The target is the energy transducer TonB from Rugamonas, possibly a single domain of it.

Target sequence: MSLLAGLLTSCYRQPTVLPPPPVTRAPAPAPTPAPGTRQAANLDDYKIQVARHIVAANPKQIFYGTLPPMLPAIVVLDFTIDSNGNIGNLRVHRSRDEDASSIAMNAVRQAEPLPRPGALLRGRHLAVTETFLFNRDYQFQLRTLAGPQ

Starting minibinder sequence: QRPRISEAVVERYIDSFDPDELRASFSGAVGGSDDLEALKRFVRENANSNDELYDLIARDAAAA

Here is the predicted structure of the unmutated complex.
Amino acid sequence: MSLLAGLLTSCYRQPTVLPPPPVTRAPAPAPTPAPGTRQAANLDDYKIQVARHIVAANPKQIFYGTLPPMLPAIVVLDFTIDSNGNIGNLRVHRSRDEDASSIAMNAVRQAEPLPRPGALLRGRHLAVTETFLFNRDYQFQLRTLAGPQ
Amino acid sequence: QRPRISEAVVERYIDSFDPDELRASFSGAVGGSDDLEALKRFVRENANSNDELYDLIARDAAAA
């Protein structure tokens, strides 16, 4: 007489769920190509490459994650980029904070030379505008790379 | 007791922004809204009651 003990079958087989993808912070900056090795297909892609290059050159001054509800400082810079990625005519277009302006201008200069504009260059210089979004610790994100709230 | 920021000072502050600058500065405080009138209304309604906003407006007015 076989006594079948009622085994509670613990199915340890849970539904196979792929592990959640690693939480992706703001994308790591793409490796900056050497000048002249790769050209962006359009101006929007080029502005992303430039912004990533600036971030890569200034790792201690970047904050990650969501923007603060109110930004204590915003700096809008205008500058030009020549065929070699050299910066010209760097100026503050709009700012309310002189210290943030100095930090933003230094961050752009630290990133020189920028990626070469290649075929996007129509004359001697390509004009670019970038906006620096500062937190209260004078760290920044670039508007070109800032994610949704 | 800090001075009240007048409506005229608040309006000059708001009017000094480009639309994109206003969105970038304040959209997070209004649930990510890009509605300019909602952003302006937030600034008007909170200028004297929100300490951080008060300080931003007062600093801007002093620099003018």

All structures and binding effects described here are inferred by computation, and none has been observed experimentally.

## Candidate 1: position 16

Ser16Gly, in the binder's first helix, gives a far poorer predicted binder than the starting design. Ser16 hydrogen-bonds to target Arg94 through its backbone and to target Arg96 through its side chain, whereas the glycine variant cannot be placed reliably. Glycine removes the hydroxyl and loosens the backbone, which the starting interface may be too fragile to absorb.

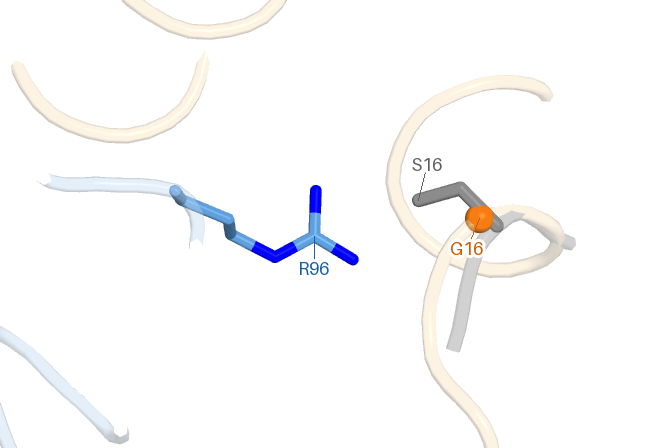
Ser16Gly beside target Arg96, with the variant laid onto the earlier pose, the old side chain in gray, the new residue in orange and the target in blue. Here and below, any dashes link polar atoms that lie close in one sampled model; a bond that most other predictions lack is treated as absent in the text.

## Candidate 2: positions 20, 42 and 52

Asp20Ser/Phe42Gly/Glu52Val comes out far behind in the prediction. Binder Asp20 has no steady partner, but Phe42 in helix 3 and Glu52 in helix 4 both lie against target Met70. The variant has no dependable binding mode, perhaps because shorter side chains leave that methionine uncovered.

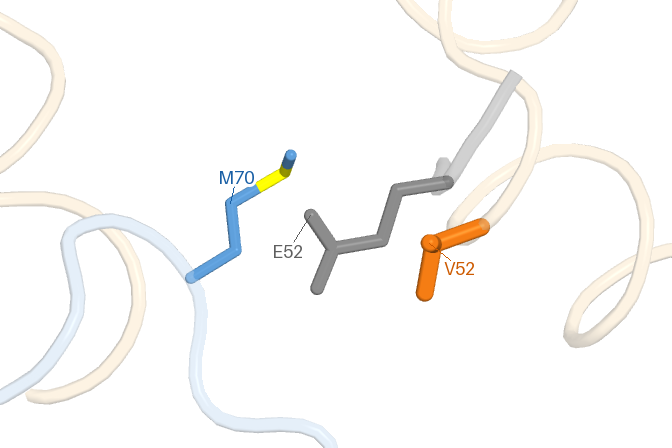
Glu52Val near target Met70, with the variant laid onto the earlier pose.

## Candidate 3: position 42

Phe42Val alone is predicted to destabilize the complex severely. The aromatic ring offers target Met70 a broad nonpolar face, and with valine the docking becomes uncertain. This position probably needs bulk, whether to reach the methionine or to hold the binder's helices together.

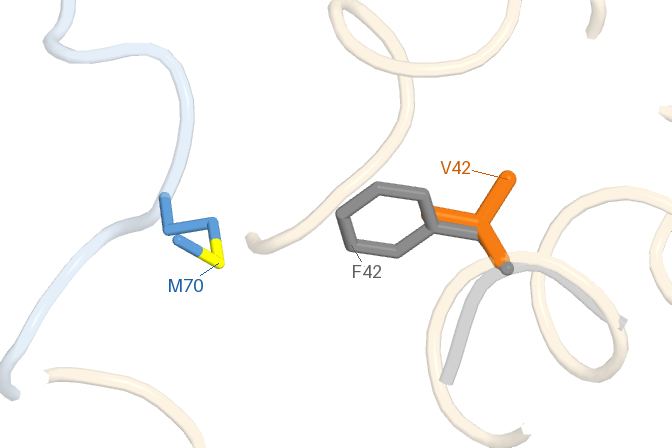
Phe42Val and target Met70, with the variant superposed on the earlier pose.

## Candidate 4: positions 13, 52 and 59

With Tyr13Lys/Glu52Arg/Arg59Ala, predicted affinity is much lower. In the starting binder, Tyr13 grazes target Arg96, Glu52 rests on target Met70, and Arg59 hydrogen-bonds to the backbone of target Pro72. No trustworthy complex emerges after the swaps. New positive charges near an arginine-rich surface could contribute, as could losing the hydrogen bond.

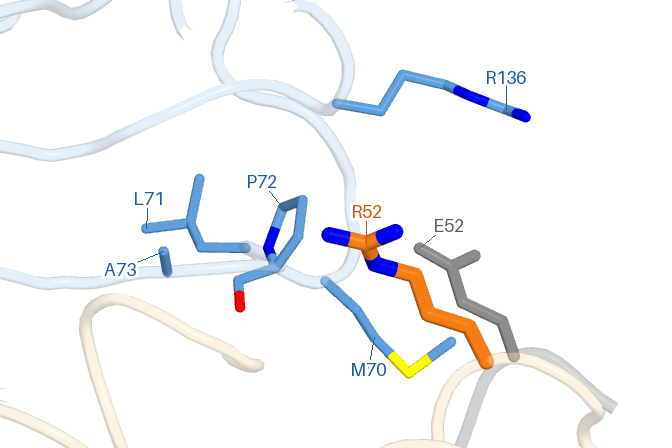
Glu52Arg laid onto the earlier pose, among target Met70, Leu71, Pro72, Ala73 and Arg136.

## Candidate 5: positions 17, 25 and 52

Phe17Asp/Ser25Met/Glu52Leu is far inferior by the score. The binder's loop residue Phe17 lies against target Arg96, Ser25 in helix 2 pairs backbone to backbone with target Leu71, and Glu52 touches target Met70. The variant's placement is unresolved. Aromatic rings make good surfaces for arginine, so losing Phe17 is a plausible cost, but the swaps cannot be judged separately.

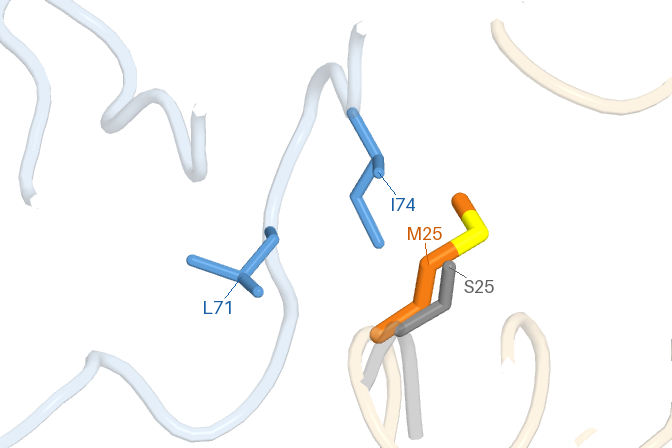
Ser25Met beside target Leu71 and Ile74.

## Candidate 6: position 16

Ser16Asn makes a much poorer predicted binder. Although asparagine is also polar, no reliable arrangement replaces the one in which Ser16 bonds to target Arg94 and Arg96. Its larger amide may not fit where the small hydroxyl does.

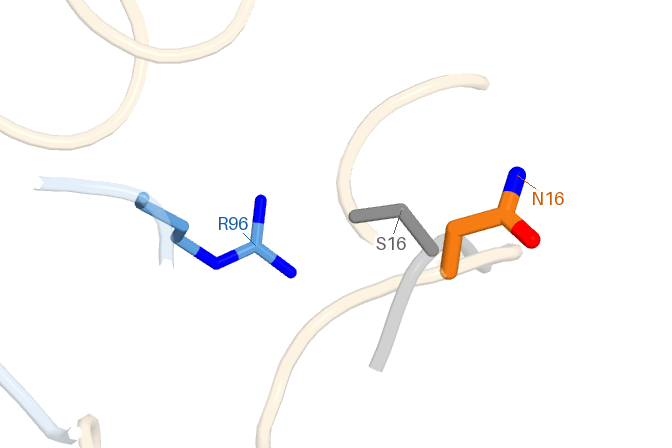
Ser16Asn next to target Arg96, with the variant laid onto the earlier pose.

## Candidate 7: positions 17, 24 and 53

The prediction puts Phe17Tyr/Ala24Gly/Leu53Lys far behind the starting design. Before the swaps, binder Phe17 meets target Arg96, Ala24 just reaches target Leu71 and Ile74, and Leu53 sits against target Met70. Afterward the binder has no clear seat. Lysine would bring a charge into the nonpolar cluster around Met70, and glycine may weaken helix 2, so there is more than one possible cause.

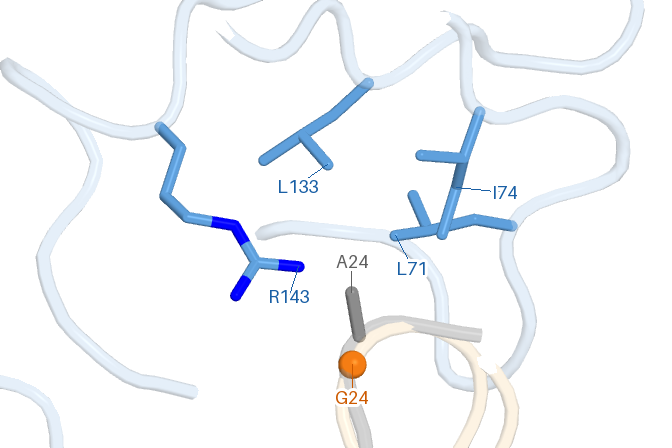
Ala24Gly facing target Leu71, Ile74, Leu133 and Arg143.

## Candidate 8: position 56

Leu56Met, in helix 4, is predicted to stabilize the complex and becomes the running best. Leucine contacts target Pro72, while methionine keeps that contact and also reaches target Met70. Its longer, unbranched chain seems to follow this nonpolar loop more closely. Nearby, binder Glu52 gains packing against target Arg136.

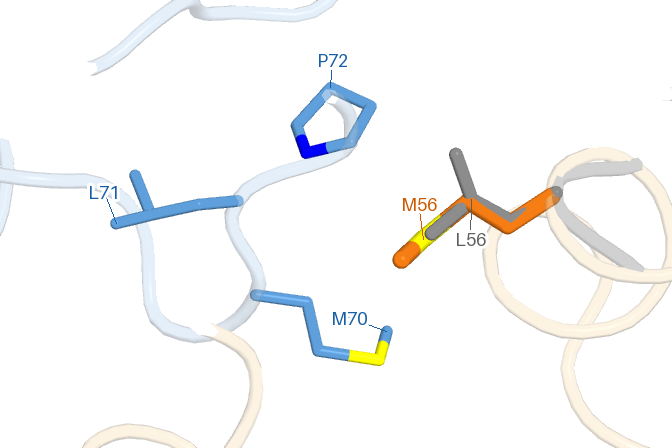
Leu56Met with target Met70, Leu71 and Pro72, the old binder laid onto the new pose.

## Candidate 9: positions 28, 59 and 60

Adding Gly28Pro/Arg59Glu/Asp60Glu to the Met56 design lowers predicted affinity sharply. In the running best, Gly28 brushes target Pro69, Arg59 now forms a salt bridge with target Asp97, and Asp60 pairs with target Arg96. The variant does not dock convincingly. Glutamate at 59 would be expected to repel Asp97, and proline could distort helix 2.

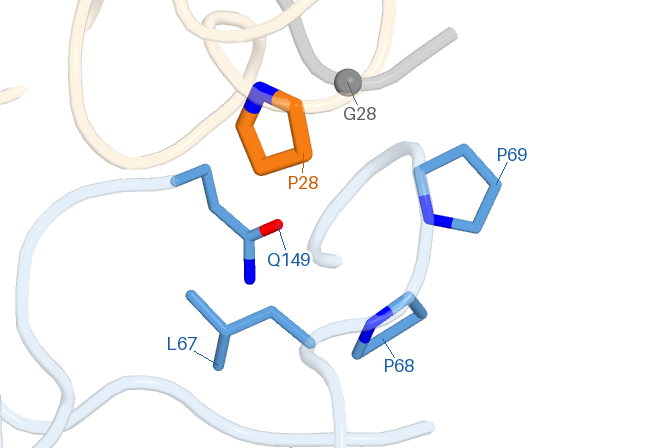
Gly28Pro near target Leu67, Pro68, Pro69 and Gln149.

## Candidate 10: positions 21, 26 and 29

Glu21Thr/Phe26His/Ala29Lys, all in helix 2, comes out far behind the running best in the prediction. Binder Glu21 forms salt bridges with target Arg94 and Arg96, Phe26 leans on target Met70, and Ala29 fits against target Pro69 with a hydrogen bond between their backbones. The new contacts cannot be read with confidence. Lost charge pairing, a more polar ring and crowding at Pro69 may each play a part.

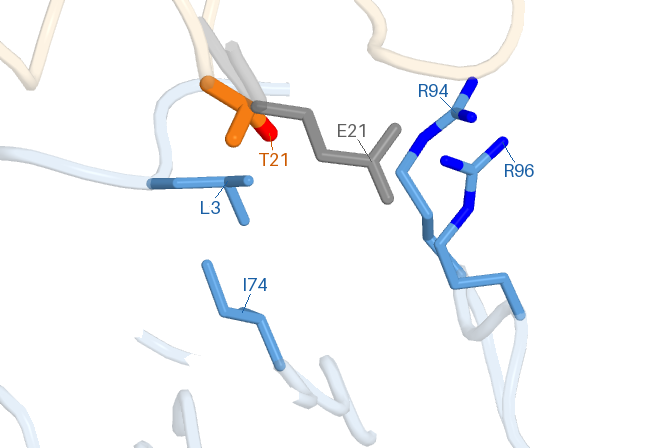
Glu21Thr laid onto the earlier pose, with target Leu3, Ile74, Arg94 and Arg96.

## Candidate 11: positions 16, 27 and 59

Ser16Gln/Ser27Ala/Arg59Ser is predicted to destabilize the complex greatly. In the running best, Ser16 bonds to target Arg96 through both backbone and side chain, Ser27 has no lasting contact, and Arg59 pairs with target Asp97. The variant's position is uncertain. Glutamine, like asparagine, may be too large at 16, and serine at 59 cannot supply a salt bridge.

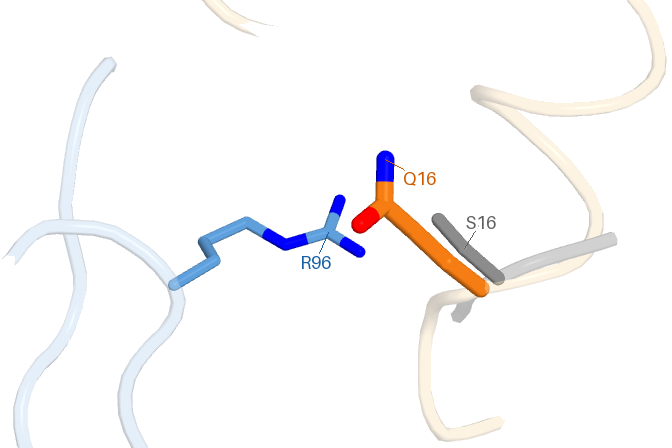
Ser16Gln beside target Arg96, with the variant superposed on the earlier pose.

## Candidate 12: positions 28, 30 and 48

By the score, Gly28Ala/Val30Ile/Asn48Asp is far inferior to the running best. Alanine settles against target Pro69, which glycine only skims, while binder positions 30 and 48 make no steady contact with the target before or after. These contacts do not explain the loss.

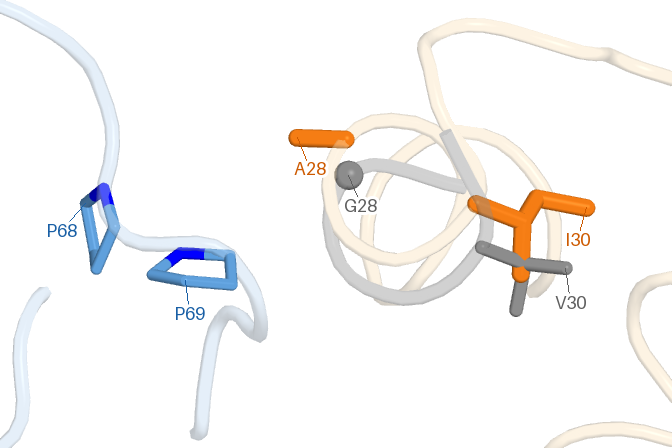
Gly28Ala and Val30Ile, shown with target Pro68 and Pro69.

## Candidate 13: positions 24, 28 and 59

Ala24Leu/Gly28Asn/Arg59Lys is a better predicted binder, and all three swaps join Met56 in the running best. Where alanine hardly reaches the target, Leu24 lies against its Ile74, Leu133 and Arg143. Binder Asn28 replaces a glancing contact with a hydrogen bond to the backbone of target Pro68 and packing against target Pro69 and Gln149. Lys59 keeps the salt bridge to target Asp97 and adds a hydrogen bond to target Tyr138. Fuller coverage of the surface probably helps, but each swap gains something, so none can take the credit alone.

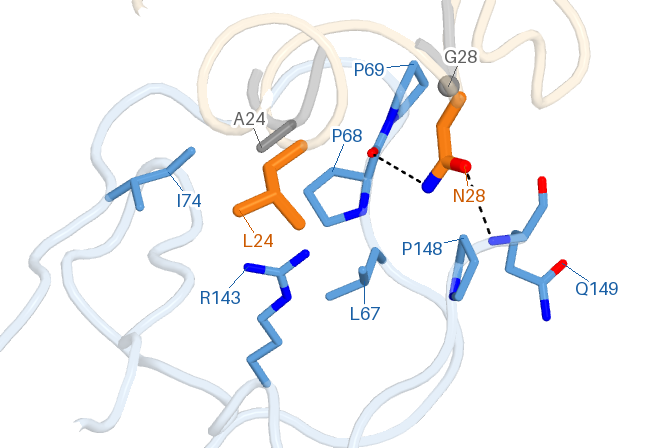
Ala24Leu and Gly28Asn among target Leu67, Pro68, Pro69, Ile74, Arg143, Pro148 and Gln149.

## Candidate 14: position 28

Asn28Met leaves predicted affinity about the same, and Asn28 stays. Methionine still rests on target Pro69 but gives up the hydrogen bond to target Pro68 and the contact with target Gln149. Either those interactions contribute little, or nonpolar contact with the proline makes up for them.

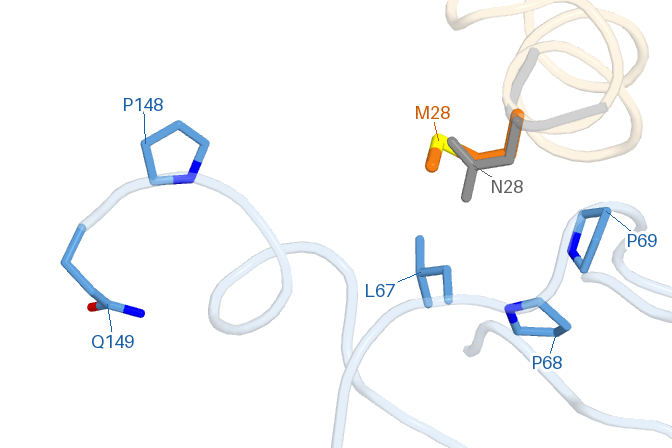
Asn28Met with target Leu67, Pro68, Pro69, Pro148 and Gln149.

## Candidate 15: positions 16, 18 and 25

Ser16Gly/Asp18Leu/Ser25Met comes out ahead in the prediction and is carried forward. Binder Gly16 has no hydroxyl, but its backbone bonds to target Arg94 as well as Arg96. In the adjoining loop, Leu18 exchanges a salt bridge with Arg94 for packing against it. Met25 keeps the backbone pairing with target Leu71 and extends onto target Ile74. Elsewhere, binder Asn28 now bonds to the backbone of target Leu67, and Lys59 gains a salt bridge with target Asp99.

Ser16Gly alone is heavily penalized in the starting design, and Ser25Met belongs to the much poorer candidate 5. Context evidently matters: the added nonpolar packing may hold the binder well enough to make the hydroxyl at 16 dispensable.

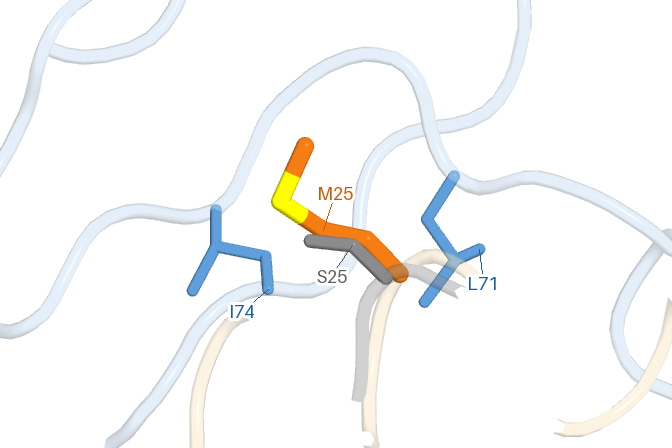
Ser25Met alongside target Leu71 and Ile74.

## Candidate 16: position 18

Leu18Gln is about level with the running best by the score, so Leu18 is kept. Both side chains lie against target Arg94, which suggests that this contact does not require a strictly hydrophobic residue.

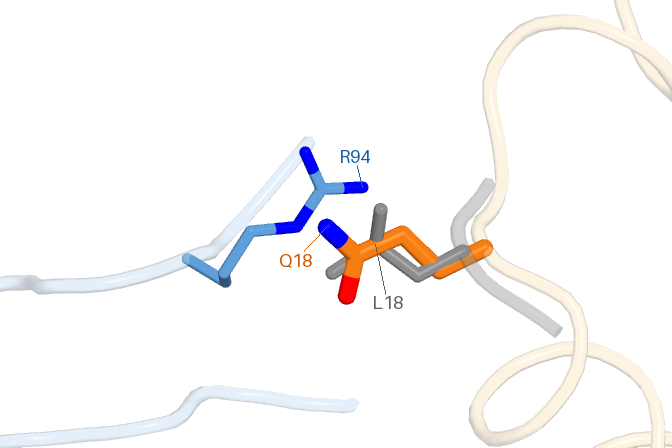
Leu18Gln beside target Arg94.

## The resulting design

The overall best is candidate 15, a far better predicted binder than the start, with a confidently modelled interface. It carries Ser16Gly/Asp18Leu/Ala24Leu/Ser25Met/Gly28Asn/Leu56Met/Arg59Lys.

Final sequence: QRPRISEAVVERYIDGFLPDELRLMFSNAVGGSDDLEALKRFVRENANSNDELYDMIAKDAAAA

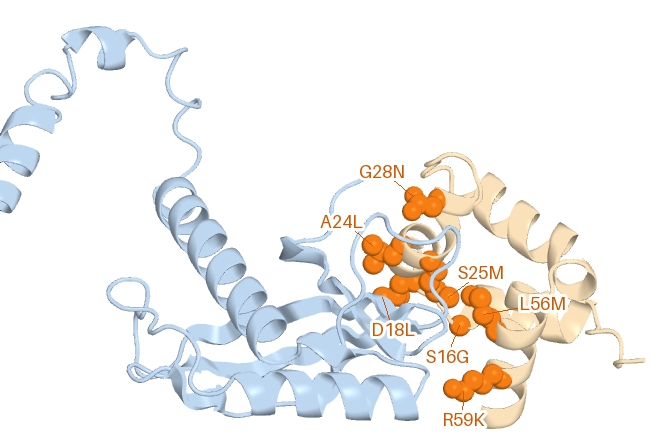
The whole final complex, with the target in pale blue, the binder in pale orange and the side chains that differ from the start as orange spheres.

## What this target wants

The predictions favor a largely nonpolar cradle for the target's Met70 and Pro72, built from binder Phe26, Phe42, Leu53 and Met56, with Glu52 alongside. Single swaps support keeping the large ring at 42 and choosing methionine over leucine at 56. Binder residues 25 and 29 hold the same loop through backbone hydrogen bonds, while Leu24 and Met25 extend hydrophobic cover over target Ile74, although their support comes only from combined swaps.

Around target Arg94 and Arg96, the favored binder has a very small residue at 16, an aromatic ring at 17, and acids at 21 and 60. In the final model, binder Asp20 also pairs with target Arg143. Position 59 appears to need a positive charge, with lysine reaching target Asp97, Asp99 and Tyr138. There is more freedom at 18, where leucine and glutamine fare alike, and at 28, where asparagine and methionine do.

The predictions argue against shrinking Phe42 or putting an amide side chain at 16. Less directly, they disfavor lysine or arginine beside target Met70, loss of the charges at binder positions 21 and 59, and new glycines or prolines in helix 2. Glycine at 16 appears in a favored design only alongside the more extensive packing, so that swap has to be judged together with its neighbors.